Mutational analysis of a nanobody designed against the copper chaperone CopZ

The starting design was a 112-residue nanobody (VHH) modelled against an exposed strand surface and a neighbouring helix of the copper chaperone CopZ from Clostridiaceae. All structures and outcomes described here were computed, and none was measured in an experiment. Numbering is sequential along each chain and follows no antibody scheme.

Target sequence: MKVKTKLNSNLGKGIEINLKGDIEMKKKILIDGMSCGHCVNHVYEALDKIRATDIEVNLEDGNAIAEVGDITDEAIKAAIEDAGYDVLGIEEV

Starting design: EVQLVESGGGLVQAGGSLRLSCVASGITISGSKLAWYRQPPGNERDWVATIKKDRTFYADSVKGRFTVSRDNAKNTLYLQMNSLEPEDTATYYCWDHNSKIWGQGTLVTVSS

Folding the sequences together gives this model.
């Protein structure tokens, strides 16, 4: 669901739905320490737990790409590092 | 105890080059995971580059233009910045993963 600005004043627009829009933010997370399919699942689950979506974990490239919205980089790092893997960097894609 | 001190920032024209330094004390950088971040005016801190052992990693926006390296004898991390663009204007920070310590930053301004 997208974050939308609540509208306003005009009760002529009085059927205005509380406009909520999702913050859409796709990030690439470079990860060290993934060596097998089990590692892929652990990283996937770590990102899923913090409510990232569209999660793609790329074992060969050593990264994950996900829709993270307004999840902070600190939360992403914490989740992956708590799962046992090392975050090398995070960037928007 | 742990201190990281950046230097080398300044004003440079687009297309120019600068080399940033980060002198560390209280840690031995040869065994550390170190990174450069930058904070453009009015924006959040963005990851730039990471060095871990002999491996280096770069954000896509700087790949091919920036090179991170270290001199273990001088306990110093470097960022060589070439082909600078106005979008590279930011305060640049070094970061040590183990100690969770940031440097104080050095300002880089790239004029068009």
């Amino acid at each position: 669901m997208k974050v939308k600005t609540k509208l306003n004043s005009n009760l002529g627009k009085g059927i205005e739905i509380n406009l909520k829009g999702d913050i859409e933010m796709k990030k690439k997370i470079l990860i060290d320490g993934m060596s097998c399919g089990h590692c892929v699942n652990h990283v996937y689950e770590a990102l899923d737990k913090i409510r990232a979506t569209d999660i793609e974990v790329n074992l060969e490239d050593g990264n994950a790409i996900a829709e993270v919205g307004d999840i902070t980089d600190e939360a992403i790092k914490a989740a992956i590092e708590d799962a046992g893997y090392d975050v090398l960097g995070i960037e928007e894609v | 105890e742990v201190q990281l001190v950046e230097s080398g920032g300044g004003l440079v024209q687009a297309g120019g080059s600068l080399r940033l330094s980060c002198v560390a004390s209280g840690i031995t950088i040869s065994g550390s995971k170190l990174a450069w971040y930058r904070q453009p005016p009015g924006n959040e801190r963005d990851w730039v580059a990471t060095i871990k052992k002999d491996r280096t990693f770069y954000a896509d926006s700087v790949k091919g233009r920036f090179t991170v390296s270290r001199d273990n004898a001088k306990n110093t991390l470097y960022l060589q910045m070439n082909s600078l663009e106005p979008e590279d204007t930011a305060t640049y920070y070094c970061w040590d993963h183990n100690s969770k310590i940031w440097g104080q930053g050095t300002l880089v301004t790239v004029s068009s």

Framework Trp47 of the binder lay across target Leu30, Leu88, Gly89 and Glu91, with CDR2 Phe57 against the same leucines. Trp47 and CDR2 Thr50 also hydrogen-bonded to the Leu88 backbone. Salt bridges ran from binder Lys33 (CDR1) to target Asp86, from binder Lys52 (CDR2) to target Asp32 and Asp86, from binder Arg55 (CDR2) to target Asp32, and from binder Asp60 (framework) to target Lys28. Framework Tyr37 hydrogen-bonded to Lys77 on the target helix. All mutations were made in the binder, and each variant was compared with the best design so far, called the template.

The K33R/H97D variant outperformed the starting design in silico and became the template. In CDR3, His97 had only grazed target Glu81 and Asp86, whereas Asp97 formed a salt bridge with target Lys77, despite lying near Glu81. Arg33 kept the Asp86 bridge and added one to Glu81, but approached Lys77 and gave up the hydrogen bond Lys33 had made to the target Val87 backbone. Binder Tyr37 lost its bond to Lys77, and binder Lys100 now sat near that like charge. The new charge pairs probably outweighed these costs, although neither mutation was tested alone.

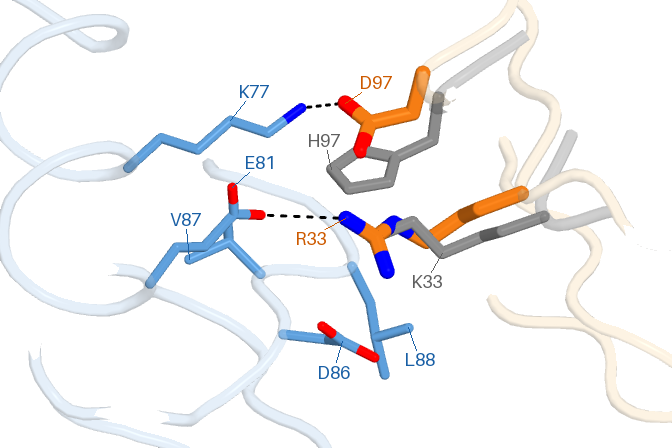
K33R/H97D near target Lys77, Glu81 and Asp86, with old side chains in gray, new ones in orange and target residues in blue. Here and below, any dashes link polar atoms that lie close in one sampled model; the text counts only contacts that most of the models share.

With R33Y/R55L, predicted affinity fell sharply. Tyr33 rested on target Asp86 and Leu88 and hydrogen-bonded to the Val87 and Leu88 backbone, but the salt bridges to Glu81 and Asp86 were gone. Leu55 made no lasting contact where arginine had paired with target Asp32. Added packing apparently could not replace positive charge on this acidic surface.

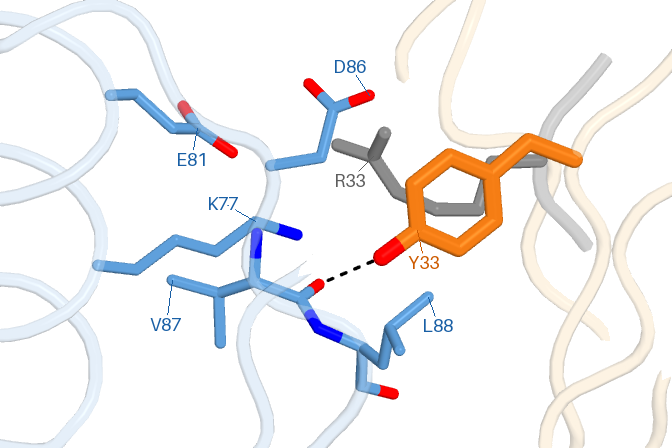
R33Y beside target Glu81, Asp86, Val87 and Leu88.

Predicted affinity was higher for R33K/Y58F/D97E, which became the template. The restored Lys33 regained its hydrogen bond to the target Val87 backbone and kept the Asp86 bridge, without reaching Glu81 or crowding Lys77. Glu97 preserved the salt bridge to Lys77, and CDR2 Phe58, like the tyrosine before it, only brushed the target. Having the backbone bond and an acid at 97 together may explain the gain.

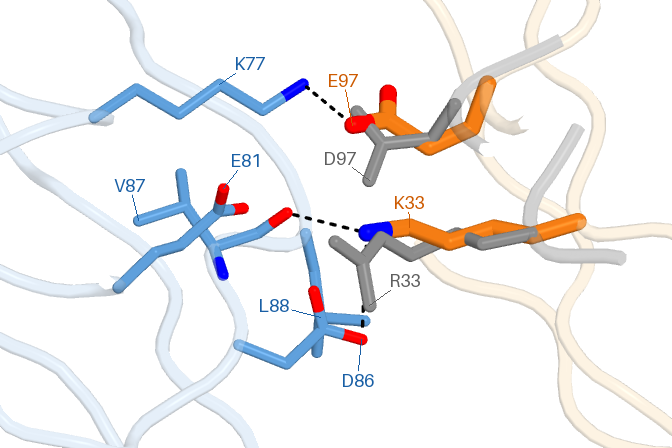
R33K and D97E with target Lys77, Glu81, Asp86 and Val87.

T50N/F58W was predicted to be very harmful. Thr50 had hydrogen-bonded to the target Leu88 backbone, while Phe58 lay at the fringe near Leu30 and Glu91. The variant could not be placed reliably on the target, so its contacts offered no explanation. Asparagine may fit the backbone contact poorly, or tryptophan may be too bulky.

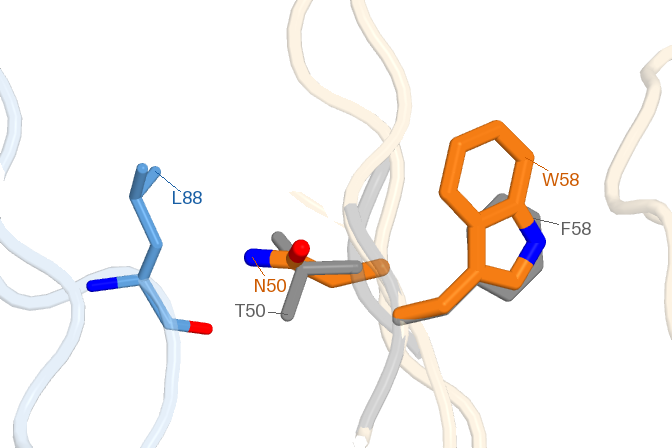
T50N/F58W near target Leu88, with the variant laid onto the earlier design's pose.

The R55S/F57G/E97Q variant underperformed the template in silico. Ser55 reached target Asp32 with a hydrogen bond in place of a salt bridge, Gly57 lost the phenyl ring that had covered target Leu88, and neutral Gln97 no longer paired with target Lys77. The binder also shifted, bringing its Lys52 against Leu88 and taking its Trp47 off Glu91. Any of these changes could have contributed.

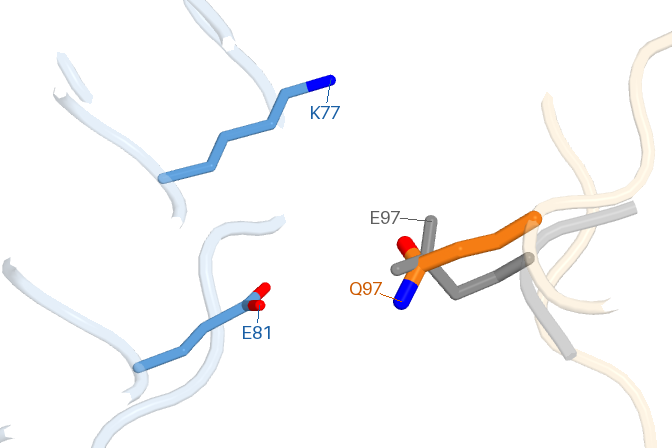
E97Q beside target Lys77 and Glu81.

For K33R/R55F/E97R, predicted affinity was far lower. No dependable binding geometry emerged. Phenylalanine could not replace the salt bridge from Arg55 to target Asp32, and arginine at 97 would put a positive charge where glutamate had paired with target Lys77. These seem likelier causes than Arg33, which an earlier template had carried.

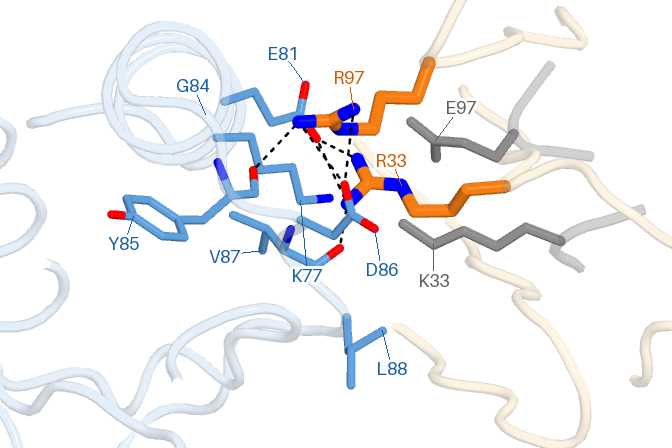
K33R and E97R with target Lys77, Glu81, Asp86 and Val87.

K52Y/F57H/F58Y caused a large drop in predicted affinity. Lys52 had bridged target Asp32 and Asp86, but Tyr52 merely skimmed them. His57 still lay against target Leu88, and Tyr58 remained peripheral. Removing the positive charge between the aspartates was the clearest change and plausibly the main cost.

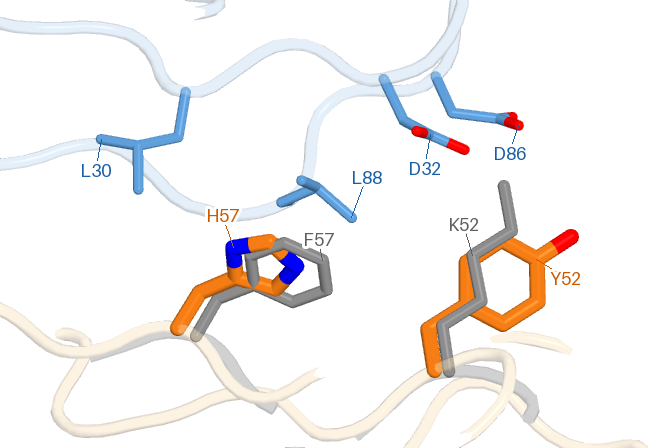
K52Y and F57H with target Leu30, Asp32, Asp86 and Leu88.

T50S/R55L/F58Y underperformed by a wide margin in silico. Its position on the target was too uncertain to assign contacts. Serine retains the hydroxyl of Thr50, which had bonded to the target Leu88 backbone, but lacks its methyl group, and leucine cannot form a salt bridge with target Asp32. Since R55L was again present, the result said little about the milder mutations at 50 and 58.

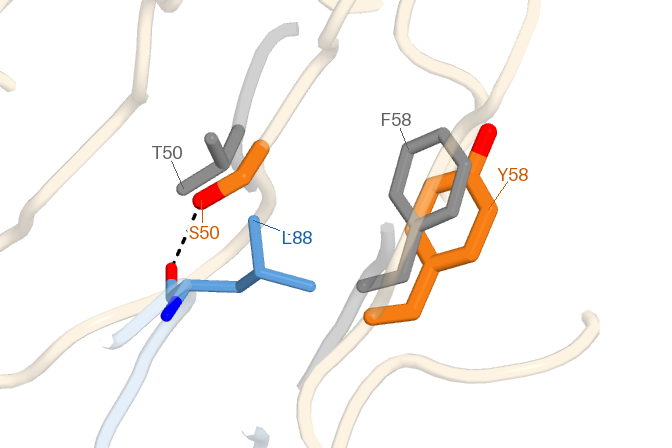
T50S and F58Y near target Leu88.

Predicted affinity rose with A59P/E97D/S99N, and this variant became the template. In CDR2, Pro59 settled against target Glu91, which alanine had hardly reached, while binder Trp47 and Asp60 ceased to pack there. Asp97 kept the salt bridge to target Lys77, now near Asp86 as well as Glu81, and binder Lys33 fitted more closely against Asp86. CDR3 position 99 made no steady contact as either serine or asparagine. Proline may have helped by adding contact and stiffening the backbone, but its effect was not isolated.

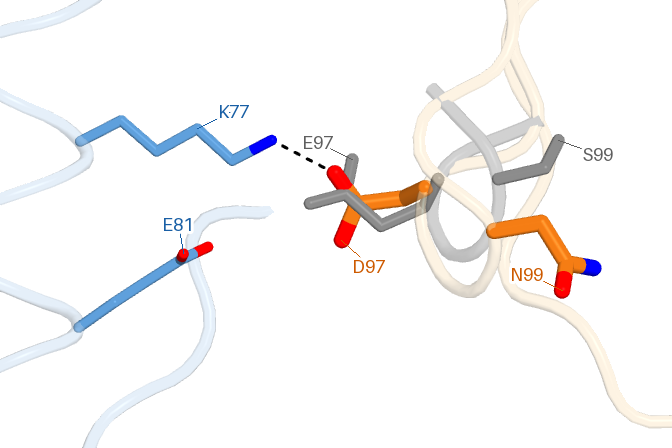
E97D and S99N near target Lys77 and Glu81.

The R55H/F58R variant had much lower predicted affinity. Neither new side chain held a contact with the target. Phe58 had only brushed target Glu91, so the more evident loss was the salt bridge from Arg55 to target Asp32. Histidine, shorter and mostly uncharged at neutral pH, appears to be a poor substitute.

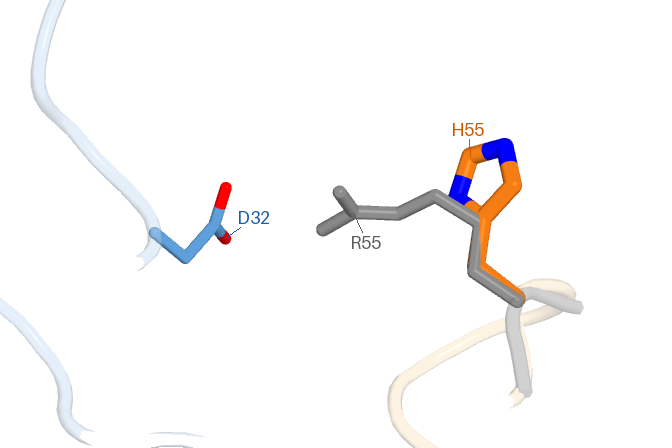
R55H beside target Asp32.

F57E/F58Y/P59S was predicted to be harmful. Glu57 still lay against target Leu30 and Leu88, but placed a carboxylate on a hydrophobic patch that probably suits a phenyl ring better. Ser59 lost most of the proline's contact with target Glu91, and Tyr58 stayed marginal. Binder Lys52 and Arg55 gained contact with Leu88, and binder Trp47 exchanged Ile90 for Glu91, evidently without making up the difference.

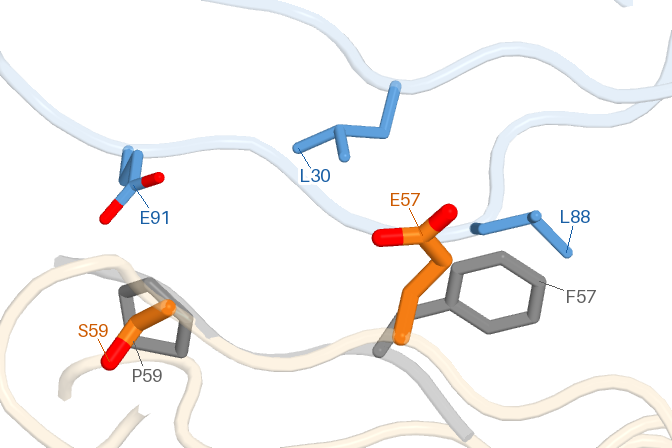
F57E and P59S with target Leu30, Leu88 and Glu91.

Predicted affinity fell steeply for R55H/F57L/P59H. Modelling did not settle on a trustworthy complex. The mutations replaced the arginine paired with target Asp32, the aromatic ring on Leu30 and Leu88, and the proline against Glu91. R55H had already featured in a large loss, but the individual effects could not be separated.

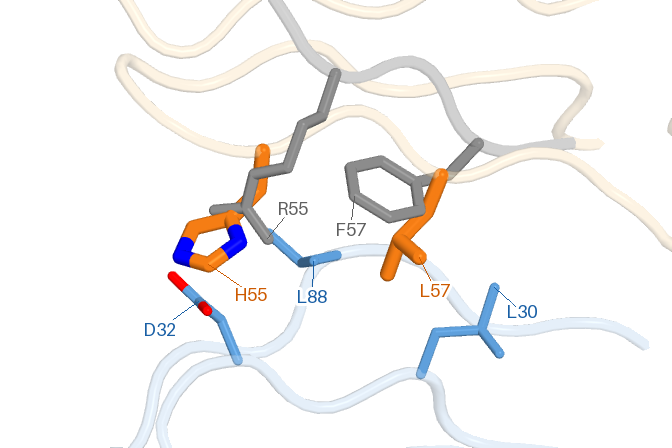
F57L and R55H with target Leu30, Asp32 and Leu88.

The K52R/D97N variant fell far below the template in silico. Arg52 retained the salt bridges to target Asp32 and Asp86, whereas Asn97 lost the one to target Lys77 and made no other steady contact. A new bridge appeared between framework Asp46 and target Lys13. Neutralizing position 97 probably contributed, but the contacts did not fully explain so large a loss, and the bulkier arginine may also have been costly.

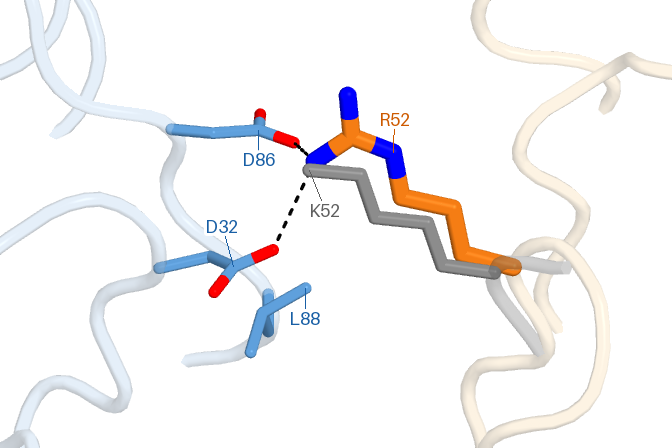
K52R with target Asp32, Asp86 and Leu88.

R55A/F57L/D97P was predicted to be strongly harmful. The variant found no well-defined position on the target. Alanine and proline removed the charges that had paired with target Asp32 and Lys77, and leucine offered a smaller surface to Leu30 and Leu88. Losing charge pairs on both flanks of the hydrophobic patch may have left too little to orient the binder.

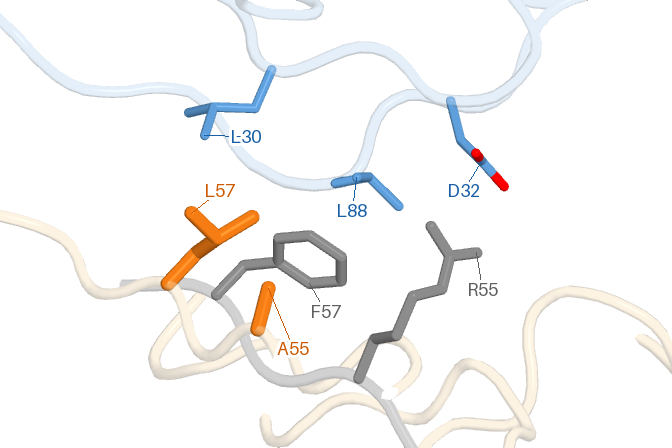
F57L and R55A with target Leu30, Asp32 and Leu88.

With D54G/D97H, predicted affinity was lower. CDR2 position 54 had no steady target contact before or after. His97, the starting residue, only grazed target Glu81 and gave up the salt bridge to Lys77. Binder Tyr37 recovered its hydrogen bond to Lys77, and binder Lys100 was no longer near that charge. The result supported an acid at 97, although glycine could also have loosened CDR2.

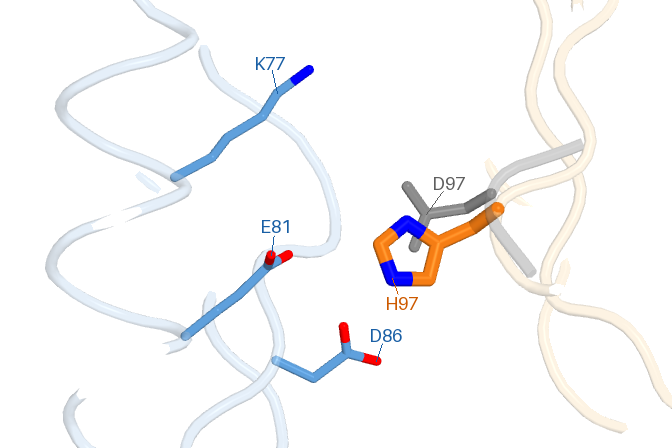
D97H with target Lys77, Glu81 and Asp86.

The F57T/K100Y variant underperformed in silico. Thr57 still touched target Leu30 and Leu88, and binder Lys52 and Arg55 gained contact with Leu88. In CDR3, Tyr100 removed the like-charge approach to target Lys77 but made no steady contact itself. The small, polar threonine probably covered the leucines less well than phenylalanine, though a cost from K100Y could not be excluded.

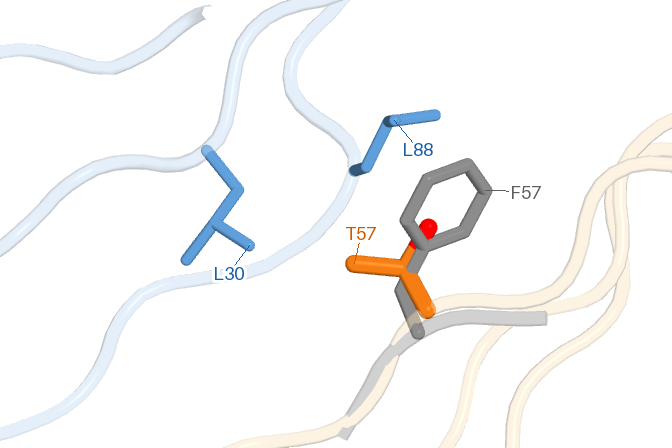
F57T against target Leu30 and Leu88.

The best design overall was the template produced by A59P/E97D/S99N, which differed from the start by Y58F/A59P/H97D/S99N. Its predicted affinity was far higher than that of the starting design, and its interface was modelled with confidence.

Final design: EVQLVESGGGLVQAGGSLRLSCVASGITISGSKLAWYRQPPGNERDWVATIKKDRTFFPDSVKGRFTVSRDNAKNTLYLQMNSLEPEDTATYYCWDDNNKIWGQGTLVTVSS

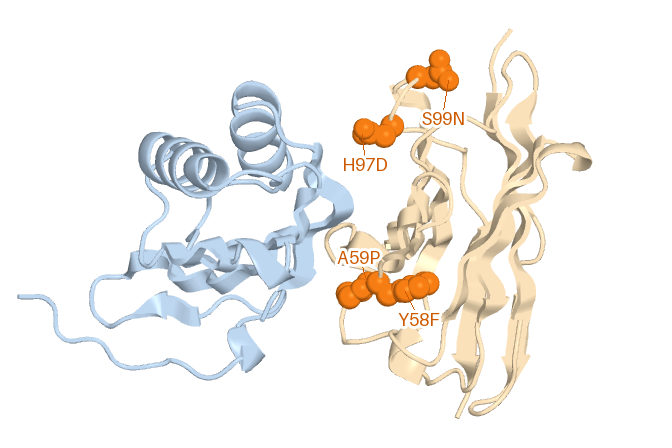
The whole final complex, with the target in pale blue, the binder in pale orange and side chains that differ from the start as orange spheres.

For this target, the predictions favor a hydrophobic centre flanked by complementary charges, with the caveat that every variant combined mutations. Binder Trp47 and Phe57 cover target Leu30 and Leu88, while Trp47 and Thr50 bond to the Leu88 backbone. Positive side chains at binder positions 33, 52 and 55 meet target Asp32, Glu81 and Asp86, with lysine at 33 also reaching the Val87 backbone. Aspartate or glutamate at binder position 97 pairs with target Lys77, binder Asp60 pairs with target Lys28, and proline at 59 fits against target Glu91. Trp47 and Asp60 were never varied, so their roles rest on the modelled contacts alone. The predictions argue against removing the positive charges, especially Arg55, against neutral or basic residues at 97, against small or polar residues at 57, and, more tentatively, against replacing Thr50.